Q: The target is a bacterial Asn/Gln amidotransferase domain-containing protein: MLLQALQTEVTQALKSGDRVRVETLRFLLSAIRNSAIAKYGNKGQEAMTDEDVLEVIKKQVKTHRESIEAFASAGRQELANTEKAQLAILESYLPKQVSDEDIKKILEPVVASGEKNFGLLMGQAMKAVKGQADGGRVSAILKQMLQIPQG

The starting design is a 63-residue minibinder: SEEEEYMQEYSRAFKLFQELVEAGKGTLEELFNAVADKAEKAEGIENMFYRIFAKLLFKKANQ

Here is the predicted structure of the unmutated complex.
């Protein structure tokens, strides 16, 4: 299970002296614990699925990307570099993203469904991709396939 | 425990962040720079918490 692997990774990083990994994973594990309590109450981390853990990781990846932009734009390159190092660690636990062409293939039945409501199509599209692409990317590709102006 | 120490460090950093905001004669940009300066001087978990707080201030300033 992914949660147990992350807990083991903290121990291994401590033994190897990899301080950046320890700090990154401790913060991640704290966020996972908080998510587990919010979702499952007293059953907590025991009820967390790998999909639940991946959602927490993806949220932190987004946060680190925002921090990189913030610190770089403010001339704080050392802080931006620290964020980049932690981002790289978190990204190593994510599945690789599929190509735009693969997403289009997945979405072809959704587009062919005859449904005209974009919100309903978007819901079907997100279900069809099964977490292999984020909602912004799915939305952009879906709009392209429907020939909807994006801007 | 290690988890309790982590939560205590977070609570201390968050309280300091709140005190800076509440003392607040500065602009959001001035608060951001003060917190970013603290992050650059801090190590370990304190560096991380100050980076988080600085990012929150940056986001608020650019809403």
């Amino acid at each position: 299970m992914l949660l147990q692997a992350l807990q083991t990774e903290v121990t291994q990083a401590l033994k190897s002296g990899d301080r950046v990994r320890v700090e990154t994973l401790r913060f991640l594990l704290s966020a996972i614990r908080n998510s587990a309590i919010a979702k499952y109450g007293n059953k907590g981390q025991e009820a967390m699925t790998d999909e639940d853990v991946l959602e927490v990781i993806k949220k932190q990846v987004k946060t680190h990307r925002e921090s990189i932009e913030a610190f770089a734009s403010a001339g704080r390159q050392e802080l931006a570099n620290t964020e980049k190092a932690q981002l790289a660690i978190l990204e190593s636990y994510l599945p690789k993203q599929v190509s735009d062409e693969d997403i289009k293939k997945i979405l072809e039945p959704v587009v062919a469904s005859g449904e005209k409501n974009f919100g309903l199509l978007m819901g079907q599209a997100m279900k069809a991709v099964k977490g292999q692409a984020d909602g912004g990317r799915v939305s952009a590709i879906l709009k392209q396939m429907l020939q909807i102006p994006q801007g | 425990s290690e988890e309790e120490e982590y939560m205590q460090e977070y609570s201390r950093a968050f309280k300091l962040f709140q005190e800076l905001v509440e003392a607040g004669k500065g602009t959001l940009e001035e608060l951001f720079n003060a917190v970013a300066d603290k992050a650059e001087k801090a190590e370990g978990i304190e560096n991380m918490f100050y980076r988080i707080f600085a990012k929150l201030l940056f986001k608020k300033a650019n809403q």

How does it sit on the target?

A: The structures and outcomes here are all computed, and none is experimentally measured. Binder helix 1 lies against target Arg26, Phe27, Ser30 and Arg33. Helix 2 meets target Phe71, Ala74, Leu79 and the loop residue Arg76. Helix 3 reaches from target Glu23 and Phe27 to the helices bearing target Glu66 and Glu83. Each design makes substitutions in the best binder so far, called the reference.

Q: Is Lys55 to Ile likely to make the binder stickier?

A: No, predicted binding is about unchanged, so Lys55 stays. This helix 3 lysine forms a salt bridge with target Glu66 and touches target Ser67. Isoleucine rests against target Ser67 and Phe71, while binder Lys59 takes over the bridge, which may offset the loss.

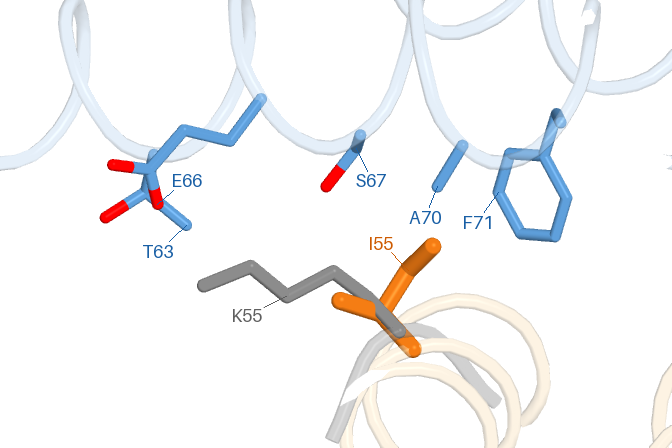
Lys55 to Ile near target Glu66, Ser67 and Phe71, with the old side chain gray, the new one orange and target residues blue. Dashes in these pictures mark polar contacts in a single prediction; the text follows the consensus of the predictions, so the two can differ.

Q: Does Arg51 to Leu bring about stronger binding?

A: No, predicted binding weakens greatly, and Arg51 stays. From helix 3, both side chains lie against target Phe71, Leu79 and Thr82, but leucine loses the salt bridge to target Glu83 and the hydrogen bond to target Gln86. Those polar links appear to matter far more than a new contact between binder Met48 and target Thr24.

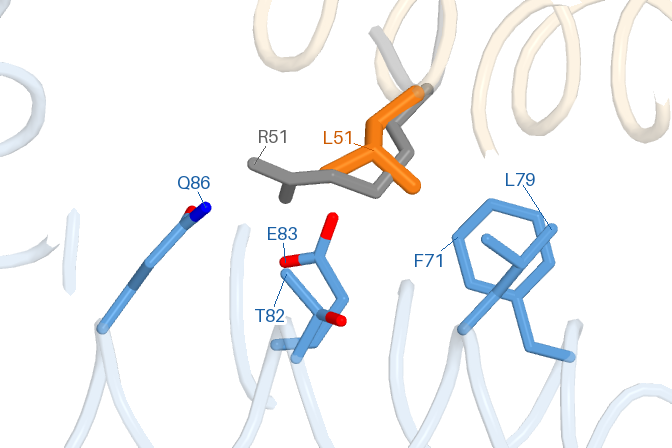
Arg51 to Leu among target Phe71, Leu79, Thr82, Glu83 and Gln86.

Q: With Gly44 to Asp, would the binder hold on more firmly?

A: No, far less firmly in the prediction, so Gly44 stays. This loop glycine only grazes target Glu23, and the variant cannot be placed reliably. Aspartate might repel that glutamate or strain a turn that needs glycine's flexibility.

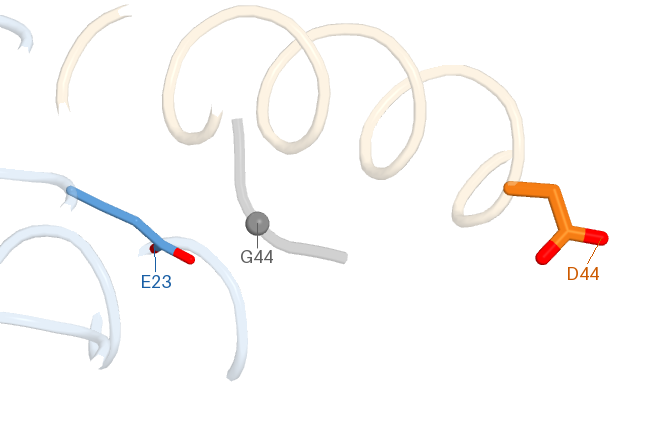
Gly44 to Asp, laid onto the earlier design's pose beside target Glu23.

Q: Does the Glu40 to Trp variant hold the target more tightly?

A: Seemingly not; its modelled grip loosens sharply, and Glu40 stays. On helix 2, the glutamate pairs with target Arg76 and leans on target Leu79. Tryptophan leaves no dependable binding arrangement, perhaps because it removes the charge and adds a bulky ring.

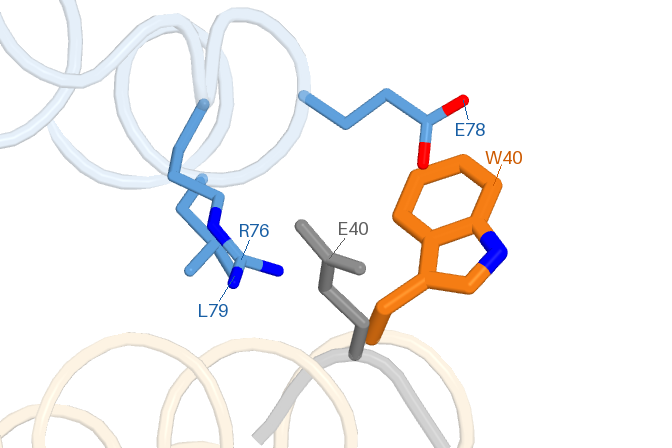
Glu40 to Trp, laid onto the earlier design's pose near target Arg76, Glu78 and Leu79.

Q: Do Phe32 to Lys and Arg51 to His together reduce affinity?

A: Yes, predicted affinity falls steeply, and neither is kept. In the reference, Phe32 on helix 2 touches target Phe71, Ala74 and Arg76, while binder Arg51 bridges to target Glu83. The variant's placement is uncertain. Losing either aromatic packing or arginine's charged reach could hurt, but this design cannot separate them.

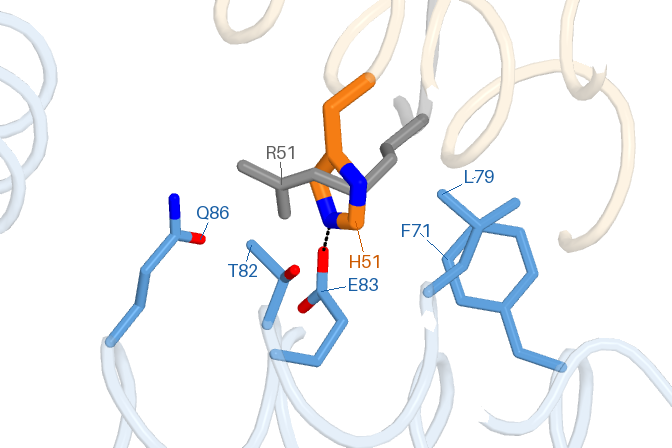
Arg51 to His with target Phe71, Leu79, Thr82, Glu83 and Gln86.

Q: Is Phe49 to Leu likely to make the binder stickier?

A: No, binding is expected to be similar, and Phe49 stays. Its ring on helix 3 meets target Phe27, whereas leucine makes no lasting target contact. That particular ring contact seems dispensable.

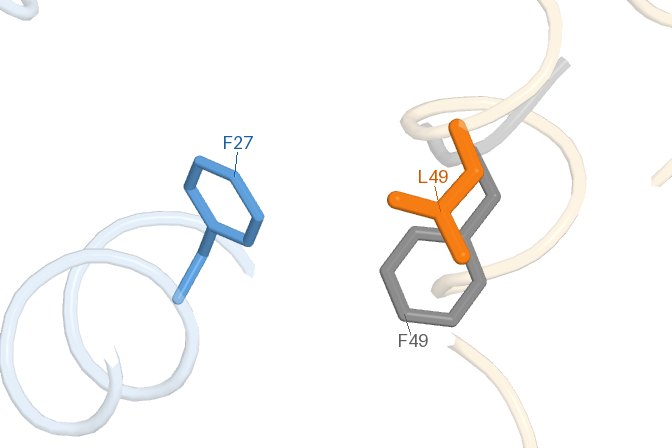
Phe49 to Leu beside target Phe27.

Q: Does Glu9 to Leu bring about stronger binding?

A: Yes, stronger binding is predicted, and this design becomes the reference. Glutamate here on helix 1 has no steady target partner, while leucine packs against target Phe27, plausibly because a nonpolar side chain suits the ring better than a charge. Binder Tyr6 also gains contact with target Arg26, and binder Met7 with target Ser30 and Arg33.

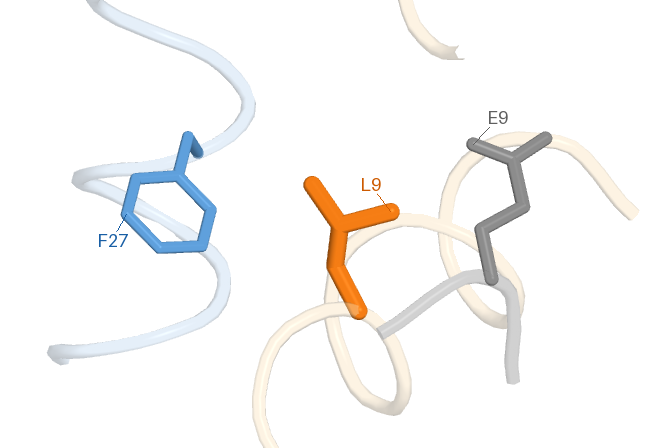
Glu9 to Leu beside target Phe27, with the old binder laid onto the new pose.

Q: With Asn33 to His and Glu40 to Gln, would the binder hold on more firmly?

A: No, the computed hold is far weaker, so both helix 2 substitutions are dropped. Histidine still hydrogen-bonds to target Arg76 and packs against it, but loses Asn33's backbone hydrogen bond. Glutamine keeps touching target Leu79 and trades the salt bridge for hydrogen bonds to target Arg76 and Glu78. Elsewhere, binder Glu2 gains packing with target Arg26, and binder Met7 loses a backbone hydrogen bond to target Asn34. A poorer hold on target Arg76 is a plausible cause, though neither substitution is isolated.

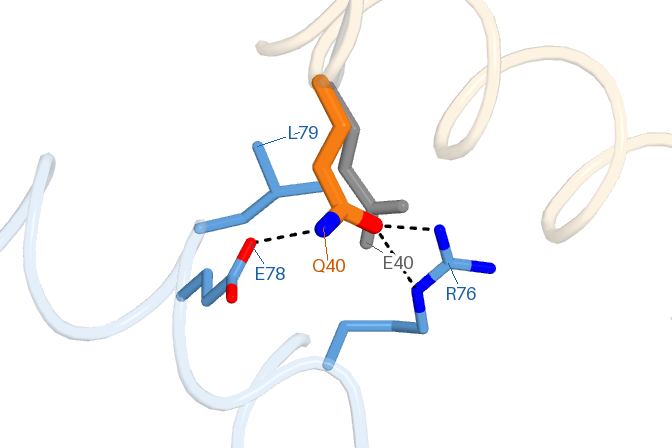
Glu40 to Gln near target Arg76, Glu78 and Leu79.

Q: Does the Phe58 to Ile variant hold the target more tightly?

A: Seemingly not; its predicted grip is much looser, and Phe58 stays. This helix 3 ring rests on target Ala70. Isoleucine reaches target Phe71 as well, but binder Arg51 loses packing with target Glu83, and binder Lys55 with target Ser67. The branched side chain may change how the helix sits.

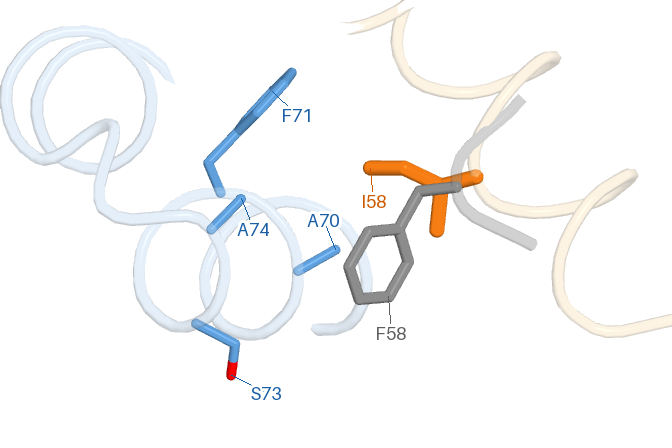
Phe58 to Ile with target Ala70, Phe71, Ser73 and Ala74.

Q: Does Tyr10 to Pro reduce affinity?

A: No, computed affinity seems steady, and the reference stands. Tyrosine has no persistent target contact, while proline touches target Phe27. Proline's tendency to disturb helices may cancel that gain on helix 1.

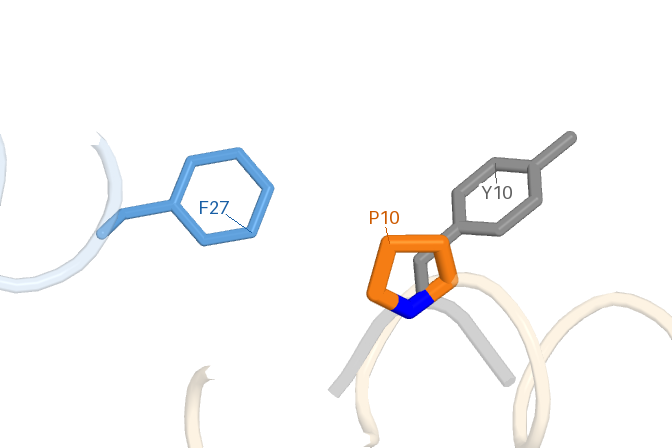
Tyr10 to Pro beside target Phe27.

Q: Is Tyr10 to Pro together with Lys55 to Leu likely to make the binder stickier?

A: Yes, it is predicted to be stickier, and both enter the reference. Pro10 again meets target Phe27. Leu55 keeps lysine's packing against target Glu66 but gives up the salt bridge and the contact with target Ser67. Since proline alone changes little, leucine seems to help, at least alongside it. Isoleucine at 55 brings no gain in the starting design, so leucine's better fit to a helix may matter more than simply being nonpolar.

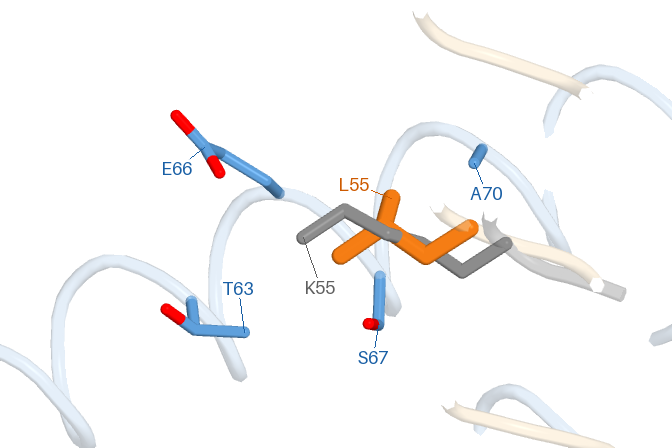
Lys55 to Leu near target Thr63, Glu66, Ser67 and Ala70.

Q: Does Met48 to Trp bring about stronger binding?

A: No, modelled binding weakens, so Met48 stays. From helix 3, methionine lies against target Glu23 and Phe27. Tryptophan touches target Thr24, Phe27, His64 and Gln86, while binder Tyr6 loses its backbone hydrogen bond to target Ser30. The rigid ring may win its wider reach by displacing helix 1.

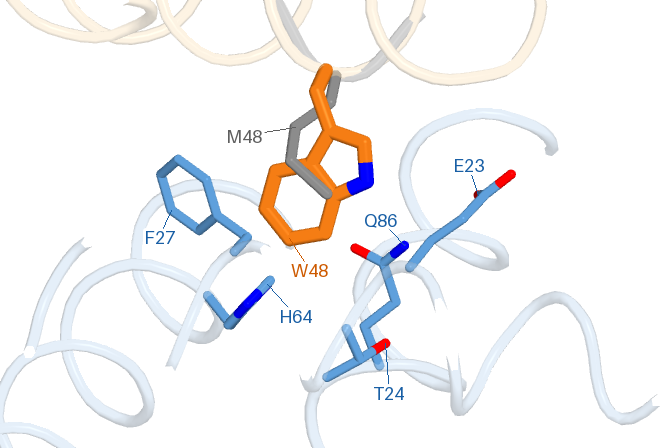
Met48 to Trp among target Glu23, Thr24, Phe27, His64 and Gln86.

Q: With Phe53 to Val, would the binder hold on more firmly?

A: Yes, more firmly by prediction, and Val53 joins the reference. Neither side chain at this helix 3 position steadily touches the target, so the contacts do not explain the gain.

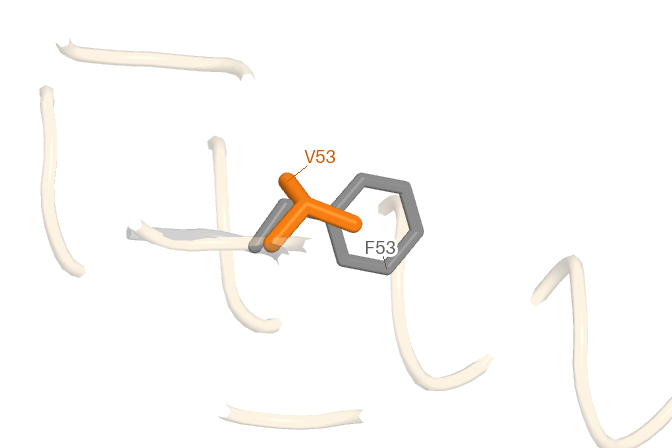
Phe53 to Val, with no target residue close enough to draw.

Q: Does the Pro10 to Gly variant hold the target more tightly?

A: Seemingly not; its computed grip is similar, and Pro10 stays. Glycine loses the contact with target Phe27, suggesting that this contact contributes little from position 10.

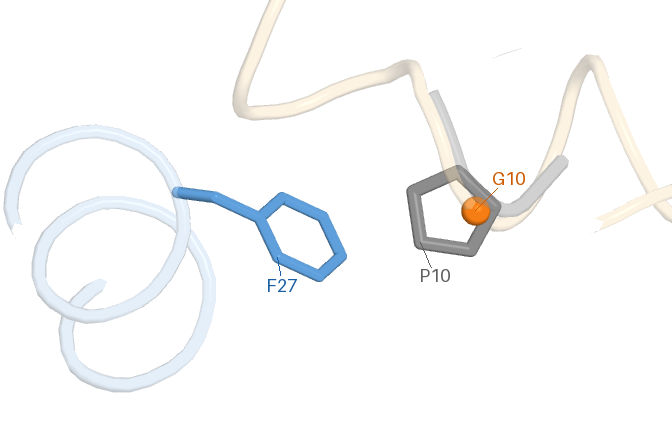
Pro10 to Gly beside target Phe27.

Q: Does Asn33 to Asp reduce affinity?

A: No, predicted affinity holds steady, and Asn33 stays. Aspartate preserves the backbone hydrogen bond to target Arg76 and replaces the other hydrogen bond with a salt bridge. Binder Asp37 and Glu40 already pair with that arginine, so more negative charge may add little.

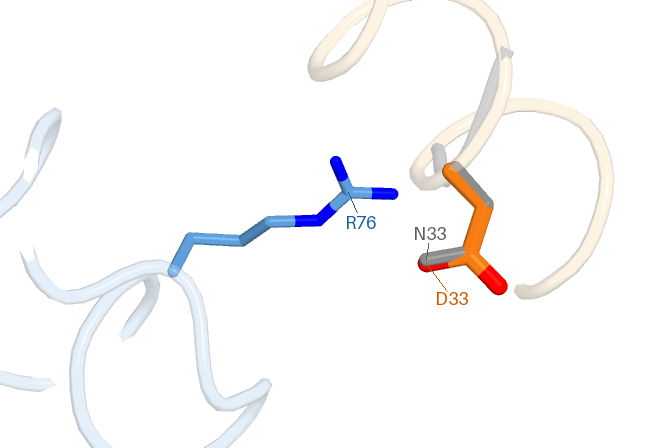
Asn33 to Asp beside target Arg76.

Q: Is Ser11 to Pro likely to make the binder stickier?

A: No, expected binding is about the same, so Ser11 stays. Neither residue keeps contact with the target, and the model appears to tolerate another proline in this stretch of helix 1.

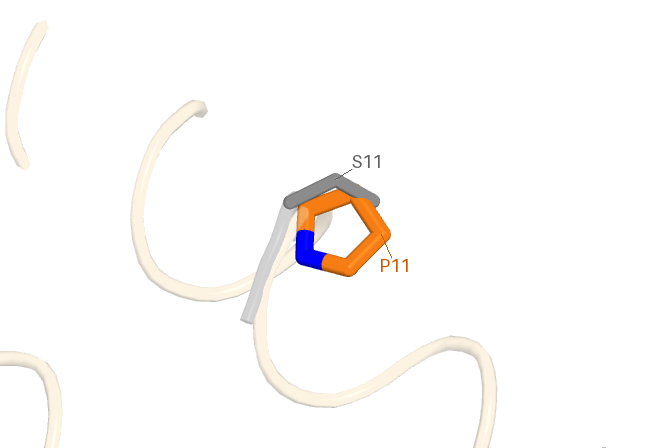
Ser11 to Pro, with no target residue near enough to show.

Q: Does Glu2 to Lys bring about stronger binding?

A: No, predicted binding roughly matches the reference, which keeps Glu2. Its salt bridge with target Arg26 gives way to packing between like-charged side chains. At the tip of helix 1, water and flexibility may soften both attraction and repulsion.

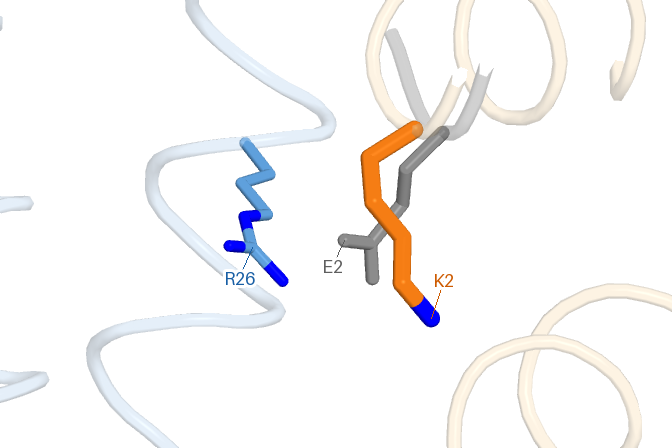
Glu2 to Lys beside target Arg26.

Q: Which design is best overall?

A: The one combining Glu9 to Leu, Tyr10 to Pro, Lys55 to Leu and Phe53 to Val. It is predicted to bind far better than the start, with a confidently modelled interface in which binder Lys59 pairs with target Glu66.

Its sequence is: SEEEEYMQLPSRAFKLFQELVEAGKGTLEELFNAVADKAEKAEGIENMFYRIVALLLFKKANQ

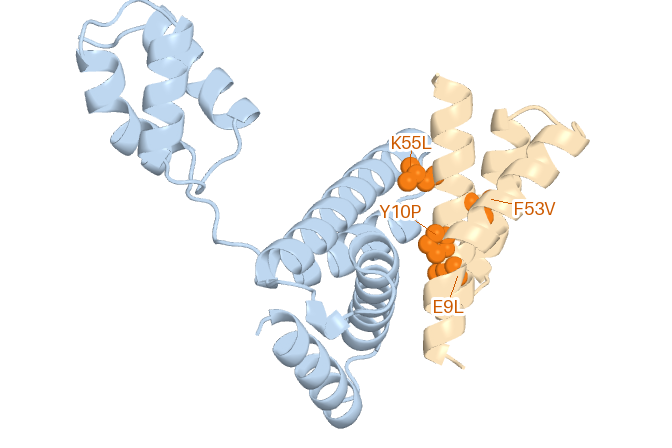
The final complex, with the target pale blue, the binder pale orange and side chains that differ from the start as orange spheres.

Q: What does this target want from a binder?

A: The predictions favor arginine at binder position 51, reaching target Glu83 and Gln86, and phenylalanine at 58 over target Ala70. Around target Arg76 they favor binder Glu40, with asparagine or aspartate at 33. Binder Phe32 covers target Phe71 and Ala74, though its own contribution is not isolated. They also favor leucine at binder position 9 and flexible methionine at 48 against target Phe27, leucine at 55 in combination with the change at 10, and valine at 53 away from the interface.

Binder positions 2, 10, 11 and 49 tolerate the substitutions tried. The predictions argue against removing the binder's charge at 51, putting tryptophan at 40 or 48, swapping the ring at 58 for isoleucine, or placing aspartate at loop position 44 near target Glu23.